Interviewer: The target is a bacterial protein annotated as containing a carboxypeptidase regulatory-like domain, and the design is a 68-residue minibinder.

Target sequence: MVAIENEPLPKLIVDPPLPEPLAQGRIFIQYRTENLRVVPVFGKGALDVSPRIGHIHITIDDAPWHFVDASGETIILVGLEPGPHKVLIELADPTHKVITSETVKFTVPDPKSLKSRH

Starting binder: GKSWVVTLDILIPDPNRPEGPGRYRRLKPLVADVDSEKALEQARRLFENIKRFYIANGAKATVTIEEQ

Here is the predicted structure of the unmutated complex.
Amino acid sequence: MVAIENEPLPKLIVDPPLPEPLAQGRIFIQYRTENLRVVPVFGKGALDVSPRIGHIHITIDDAPWHFVDASGETIILVGLEPGPHKVLIELADPTHKVITSETVKFTVPDPKSLKSRH
Amino acid sequence: GKSWVVTLDILIPDPNRPEGPGRYRRLKPLVADVDSEKALEQARRLFENIKRFYIANGAKATVTIEEQ
């Protein structure tokens, strides 16, 4: 086993949703990680990799399920109902154990109330 | 019953190299644990919406629902 306890702790940095897509009901959340590379490699054997690797879990509005995104690319969510939402983004190791997390809150505009569509 | 997995696969072509490999992205529920009809429908609806966005922007995308 590589002495992972001697590596710096992983960090997850998440930006607020981009305002222009949000105004159109499209959620673009940029993020980055430090001391962990986001790659689509899973399983207990991948815990030995140095520097650390992992992925993210995404939960919308406290749903009883989440999904995995190991692409490292901007989070894109579309078709959420108008109103307030929150997105929990968890940084996880290759066995899906959560290391740290961030929550992003935003409001999806109601398209029927928008006057700017003219 | 059995559990179900919903998966979204996306292929984003490079406009400068359209016959190249492009970029691949996959969204998948953790450990196929979408085990209620409500959670499955929520996942399917979300992934269908994301799929339509990507297709409208020139990507190829597929939502697959499989019994596990």

Where do they meet?

Designer: On target strands carrying F28, I60, F67 and I76, and loops carrying W65, E73 and V78. The binder presents a helix, strands and loops. All structures here, and all verdicts on binding, come from computation rather than measurement.

Interviewer: The first candidate mutates the binder with R25M/L30T/L46D. Strand residue R25 forms salt bridges or hydrogen bonds with target D69, S71 and T74, strand residue L30 lies against target H66 and V68, and helical L46 against target I60 and F67.

Designer: Predicted affinity decreases sharply, and no reliable complex emerges. Losing a salt bridge and putting a charge against hydrophobic residues could both contribute.

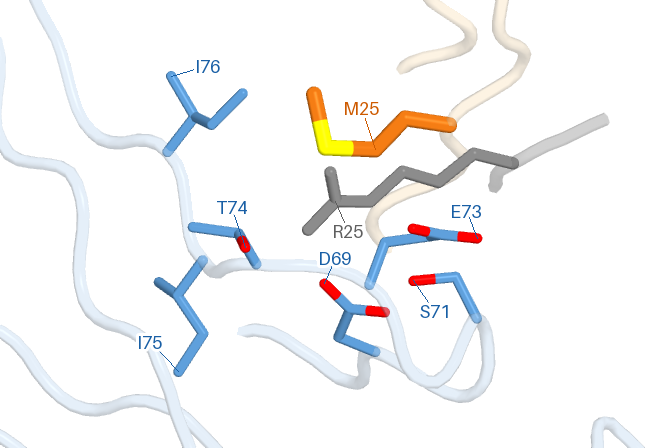
R25M near target D69, S71 and E73, with the old side chain gray, the new one orange and target residues blue. These views use one predicted model apiece and draw its polar contacts as dashes; the text goes by what most predictions agree on, which may be fewer bonds.

Interviewer: What about A43E/N49H in the helix? A43 touches the target's W65, and N49 its V78 and G79.

Designer: This is far less likely to bind, by the model, which cannot place it convincingly. Glutamate may fit poorly against tryptophan, though histidine could share the blame.

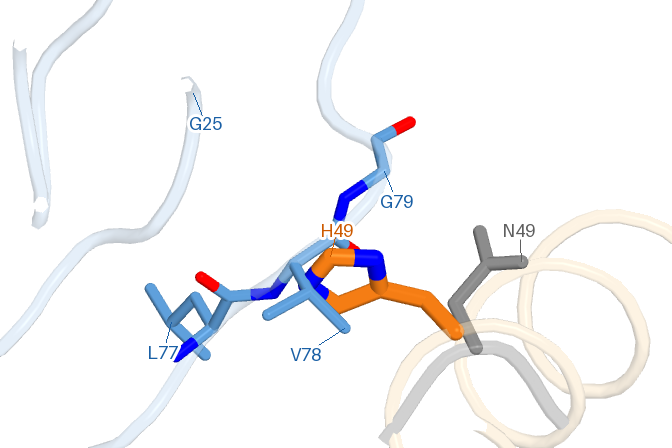
N49H overlaid on the earlier pose, near target V78 and G79.

Interviewer: L46K/Y54S changes the leucine against target I60 and F67, and a helical tyrosine that grazes target I76.

Designer: Computed binding goes down steeply, with no clear placement. Both mutations make a largely hydrophobic contact more polar, which may explain it.

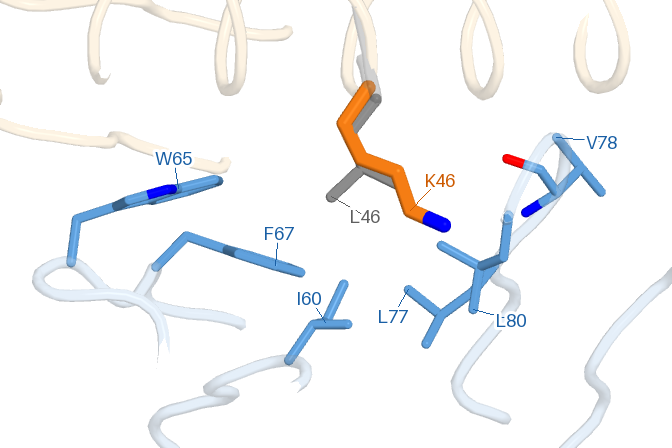
L46K overlaid on the earlier pose, near target I60 and F67.

Interviewer: Does A43F/L46A/N49L help? The old residues meet the target at W65, I60/F67 and V78/G79 respectively.

Designer: It is expected to reduce affinity greatly, and the docking is uncertain. Hydrophobicity alone seems insufficient; phenylalanine may crowd the target's W65.

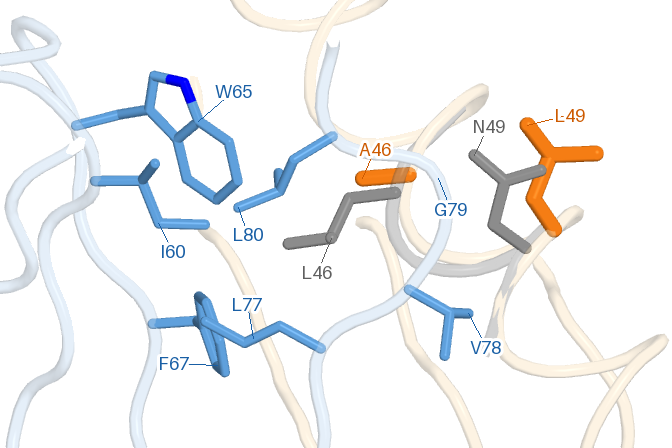
L46A and N49L overlaid on the earlier pose, near target I60, F67 and V78.

Interviewer: In L27M/F47Y, loop residue L27 and helical F47 both start against the target's F67, with L27 also reaching its D69.

Designer: The candidate is predicted to bind much more weakly, without a dependable pose. Perhaps the added hydroxyl is awkward to bury, but neither mutation is isolated.

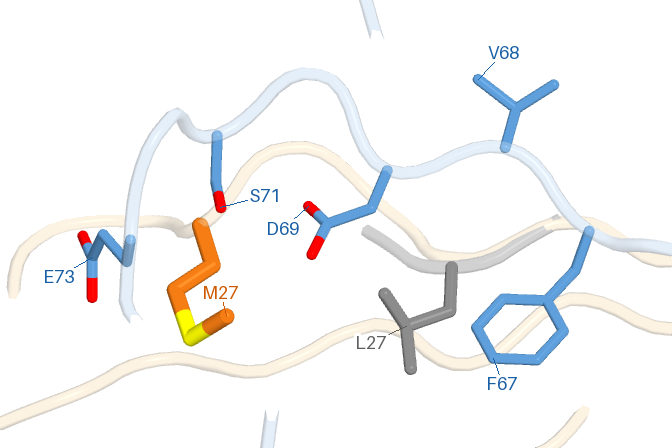
L27M overlaid on the earlier pose, near target F67 and D69.

Interviewer: R25Q/A39F/L46R alters the salt bridge to target D69, a helical alanine on target W65, and the leucine on target I60 and F67.

Designer: Predicted affinity decreases markedly, leaving no credible arrangement. Arginine against hydrophobic side chains is one plausible cause.

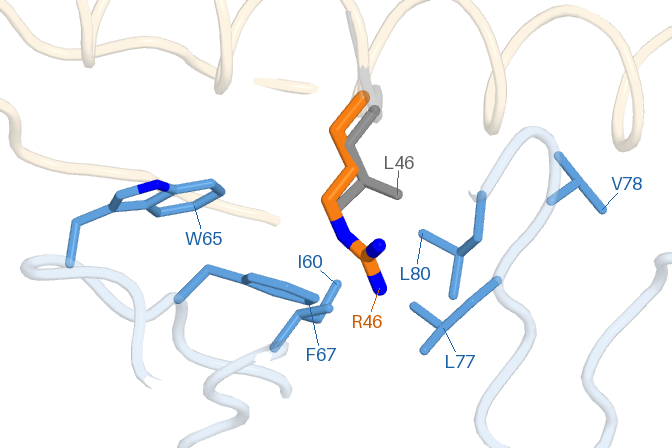
L46R overlaid on the earlier pose, near target I60 and F67.

Interviewer: And R25K/N49V, at the partners of target D69 and of target V78 and G79?

Designer: Computed binding stays about level, so the starting design remains the running best. Lysine keeps the salt bridge and the hydrogen bond to the target's T74 backbone, while valine still touches its V78. Preserving charge at one position and size at the other probably limits disruption.

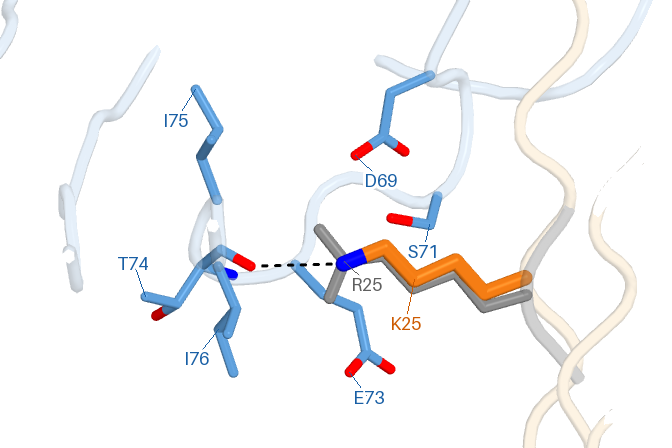
R25K near target D69, S71 and T74.

Interviewer: L46G/F53Y/Y54F is all helical. L46 meets target I60 and F67, F53 covers target R26, F28, I76 and V78, and Y54 brushes target I76.

Designer: This is expected to enhance affinity, and becomes the running best. The binder shifts: Y53 rests on target R26, F28 and I76, and F54 settles onto I76, while G46 makes no lasting contact. Binder L30 gains target F67 and D69, but R23 and R25 lose their salt bridges. Better packing may outweigh those losses, though no single mutation can take credit.

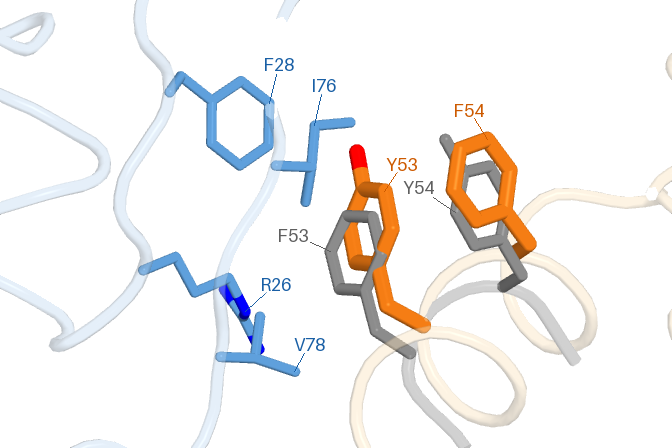
F53Y and Y54F near target R26, F28, I76 and V78.

Interviewer: On that background, A39Q/Y53F changes the alanine on target W65 and the tyrosine on target R26, F28 and I76.

Designer: It is much less likely to bind, by the model, and finds no trustworthy pose. The contacts offer no clear explanation.

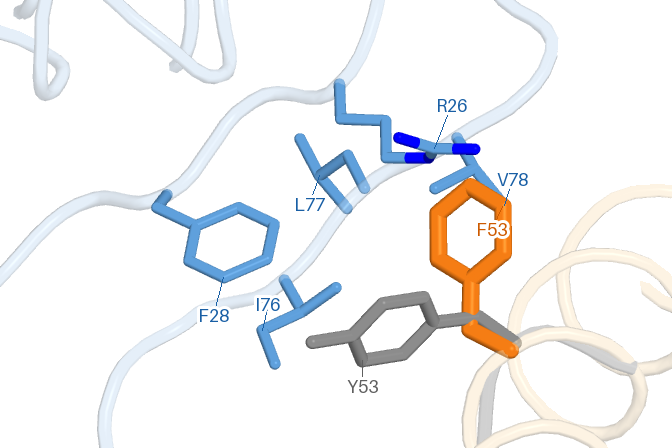
Y53F overlaid on the earlier pose, near target R26, F28 and I76.

Interviewer: How about A32I/A43M/F47A? Strand residue A32 touches target W65 and F67, A43 the former and F47 the latter.

Designer: Computed binding goes down a long way, with the complex unresolved. Larger residues may crowd the target's W65, while alanine removes an aromatic partner for its F67.

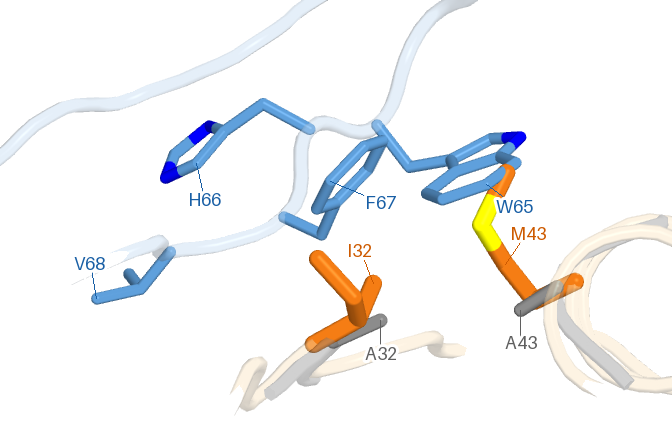
A32I and A43M overlaid on the earlier pose, near target W65 and F67.

Interviewer: A39Q/G46L replaces the alanine on target W65 and the glycine with no stable contact.

Designer: This is predicted to bind more tightly and takes over as the running best. Q39 lies against the target's W65, and L46 regains its I60 and F67. Leucine plausibly fills a hydrophobic gap and steadies the helix, although glutamine may contribute too.

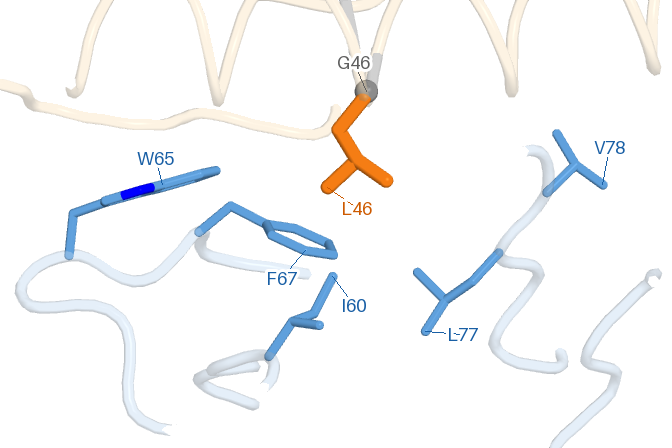
G46L near target I60 and F67.

Interviewer: Then L27F/D33N/Y53H? L27 now touches target E73, strand residue D33 skims target H66, and Y53 spans target R26, F28, I76 and V78.

Designer: Predicted affinity hardly moves, and the running best stands. F27 and N33 keep their predecessors' contacts, while H53 retains only target F28 and V78. Binder K28 leaves target P40 and gains a salt bridge to target D69, possibly compensating.

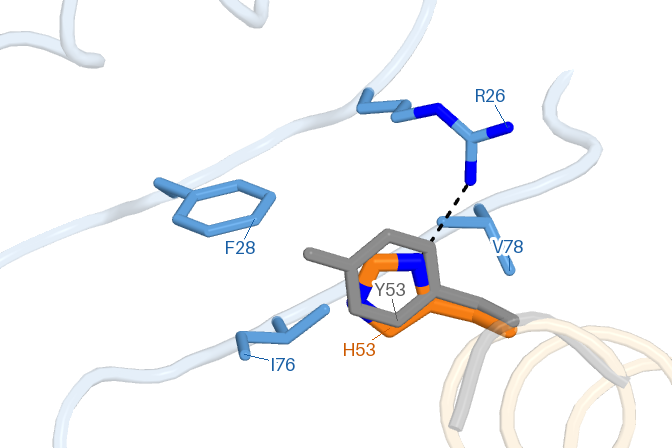
Y53H near target R26, F28, I76 and V78.

Interviewer: I12V/Y53F pairs a strand residue lacking steady target contact with that same tyrosine.

Designer: Computed binding is essentially unchanged, so neither is kept. V12 still makes no steady contact and F53 keeps tyrosine's partners, though binder I50 loses target L77. The hydroxyl looks dispensable here. Since A39Q is also present, the earlier A39Q/Y53F result may depend on having glycine at 46.

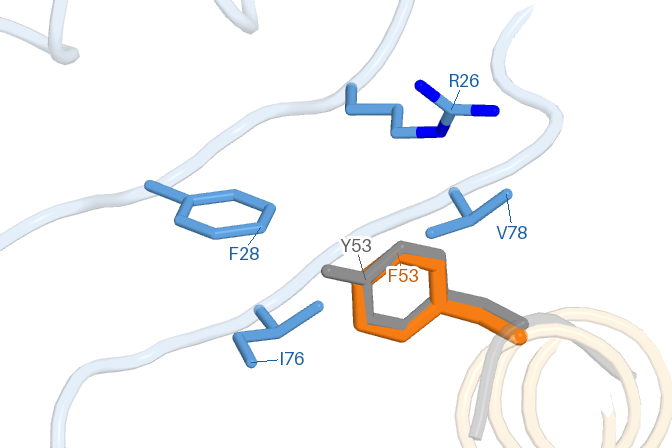
Y53F near target R26, F28, I76 and V78.

Interviewer: What of V31M/V34W/N49M? On the strand, V31 makes a backbone hydrogen bond with target V68 and V34 touches target W65. N49 meets target V78 and G79.

Designer: Predicted affinity decreases. The binder moves, and M31 trades its backbone bond for contact with target W65, while W34 and M49 keep the old partners. Binder R23 and R25 regain salt bridges, but K28 and L30 lose packing. Added bulk may push the strand out of position.

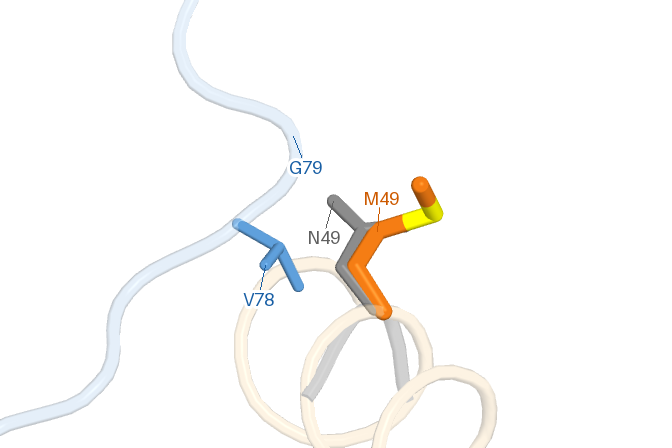
N49M near target V78 and G79.

Interviewer: Consider Q42D/L46Y/N49H. Helical Q42 hydrogen-bonds to target W65, L46 meets target I60 and F67, and N49 target V78 and G79.

Designer: It is expected to reduce affinity severely, with no convincing docking. Aspartate may be too short to keep the hydrogen bond, and the new rings too bulky.

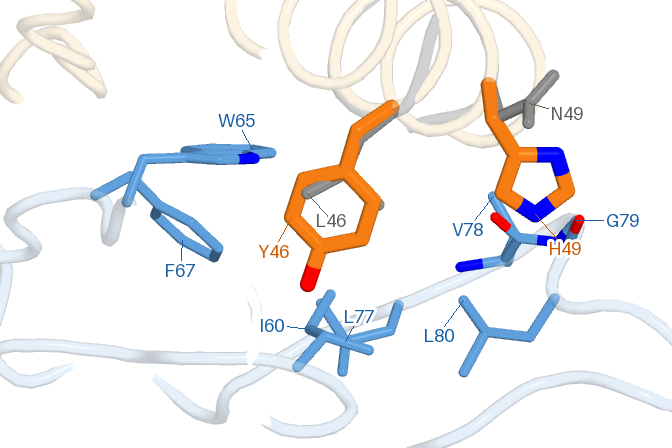
L46Y and N49H overlaid on the earlier pose, near target I60, F67 and V78.

Interviewer: N49F/I50F changes helix neighbours lying on target V78/G79 and L77, respectively.

Designer: The candidate is predicted to bind far more weakly, and its placement is unreliable. There may be no room for adjacent rings so close to the target.

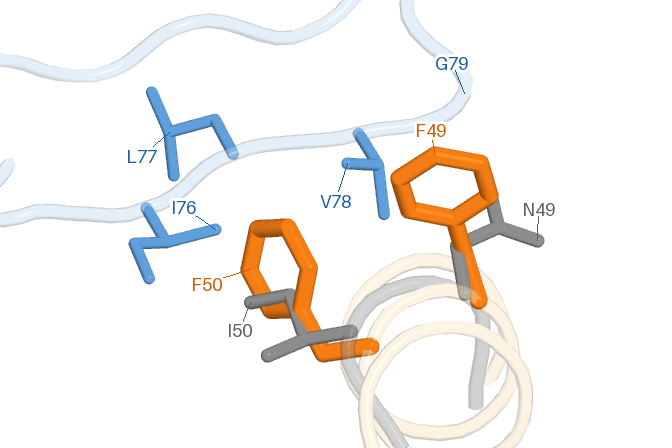
N49F and I50F overlaid on the earlier pose, near target L77, V78 and G79.

Interviewer: And Y53E/F54N? Y53 covers target R26, F28, I76 and V78, and F54 shares I76.

Designer: Computed binding goes down heavily, and no firm pose remains. Stripping both rings probably sacrifices hydrophobic packing that a possible salt bridge to target R26 cannot replace.

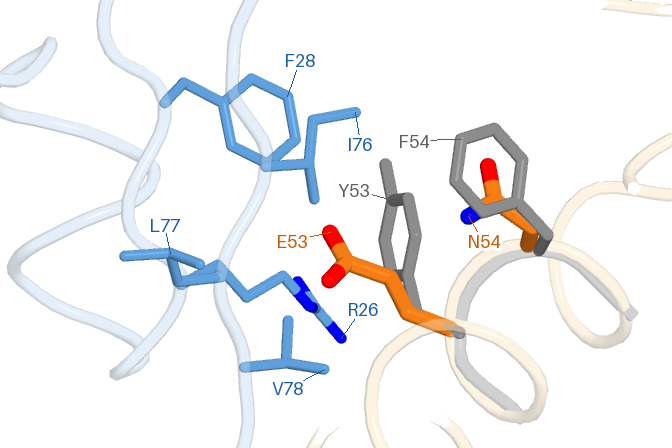
Y53E and F54N overlaid on the earlier pose, near target R26, F28 and I76.

Interviewer: Which design comes out best overall?

Designer: The one carrying A39Q/F53Y/Y54F, with leucine restored at 46. Its interface is modelled confidently, and it is predicted to bind more tightly than the start.

Final binder: GKSWVVTLDILIPDPNRPEGPGRYRRLKPLVADVDSEKQLEQARRLFENIKRYFIANGAKATVTIEEQ

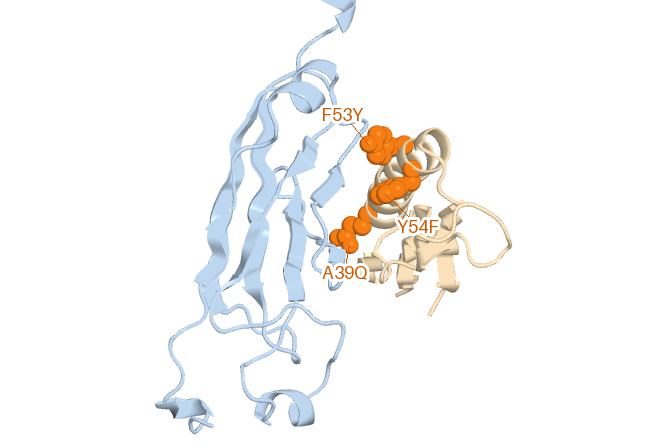
The final complex, target pale blue and binder pale orange, with side chains that differ from the start as orange spheres.

Interviewer: So what does this target want from a binder?

Designer: The predictions favor a largely hydrophobic helix face beside a strand whose V31 pairs with the backbone of target V68. Binder L30, L46 and F47 cover the target's F67. Position 46 seems best served by leucine, although glycine is tolerated in one combination. Around the target's W65, the favored design has small residues at 32, 34 and 43, and glutamines at 39 and 42.

Near the target's F28 and I76, the predictions favor rings at 53 and 54: tyrosine, phenylalanine or possibly histidine at the first, and phenylalanine at the second. Position 49 appears to suit a compact asparagine or valine, and the starting salt bridges seem expendable.

The things to avoid, inferred from combined mutations, are charge at 46, bulk at 43, 49 and 50, and small polar or acidic replacements for the rings at 53 and 54.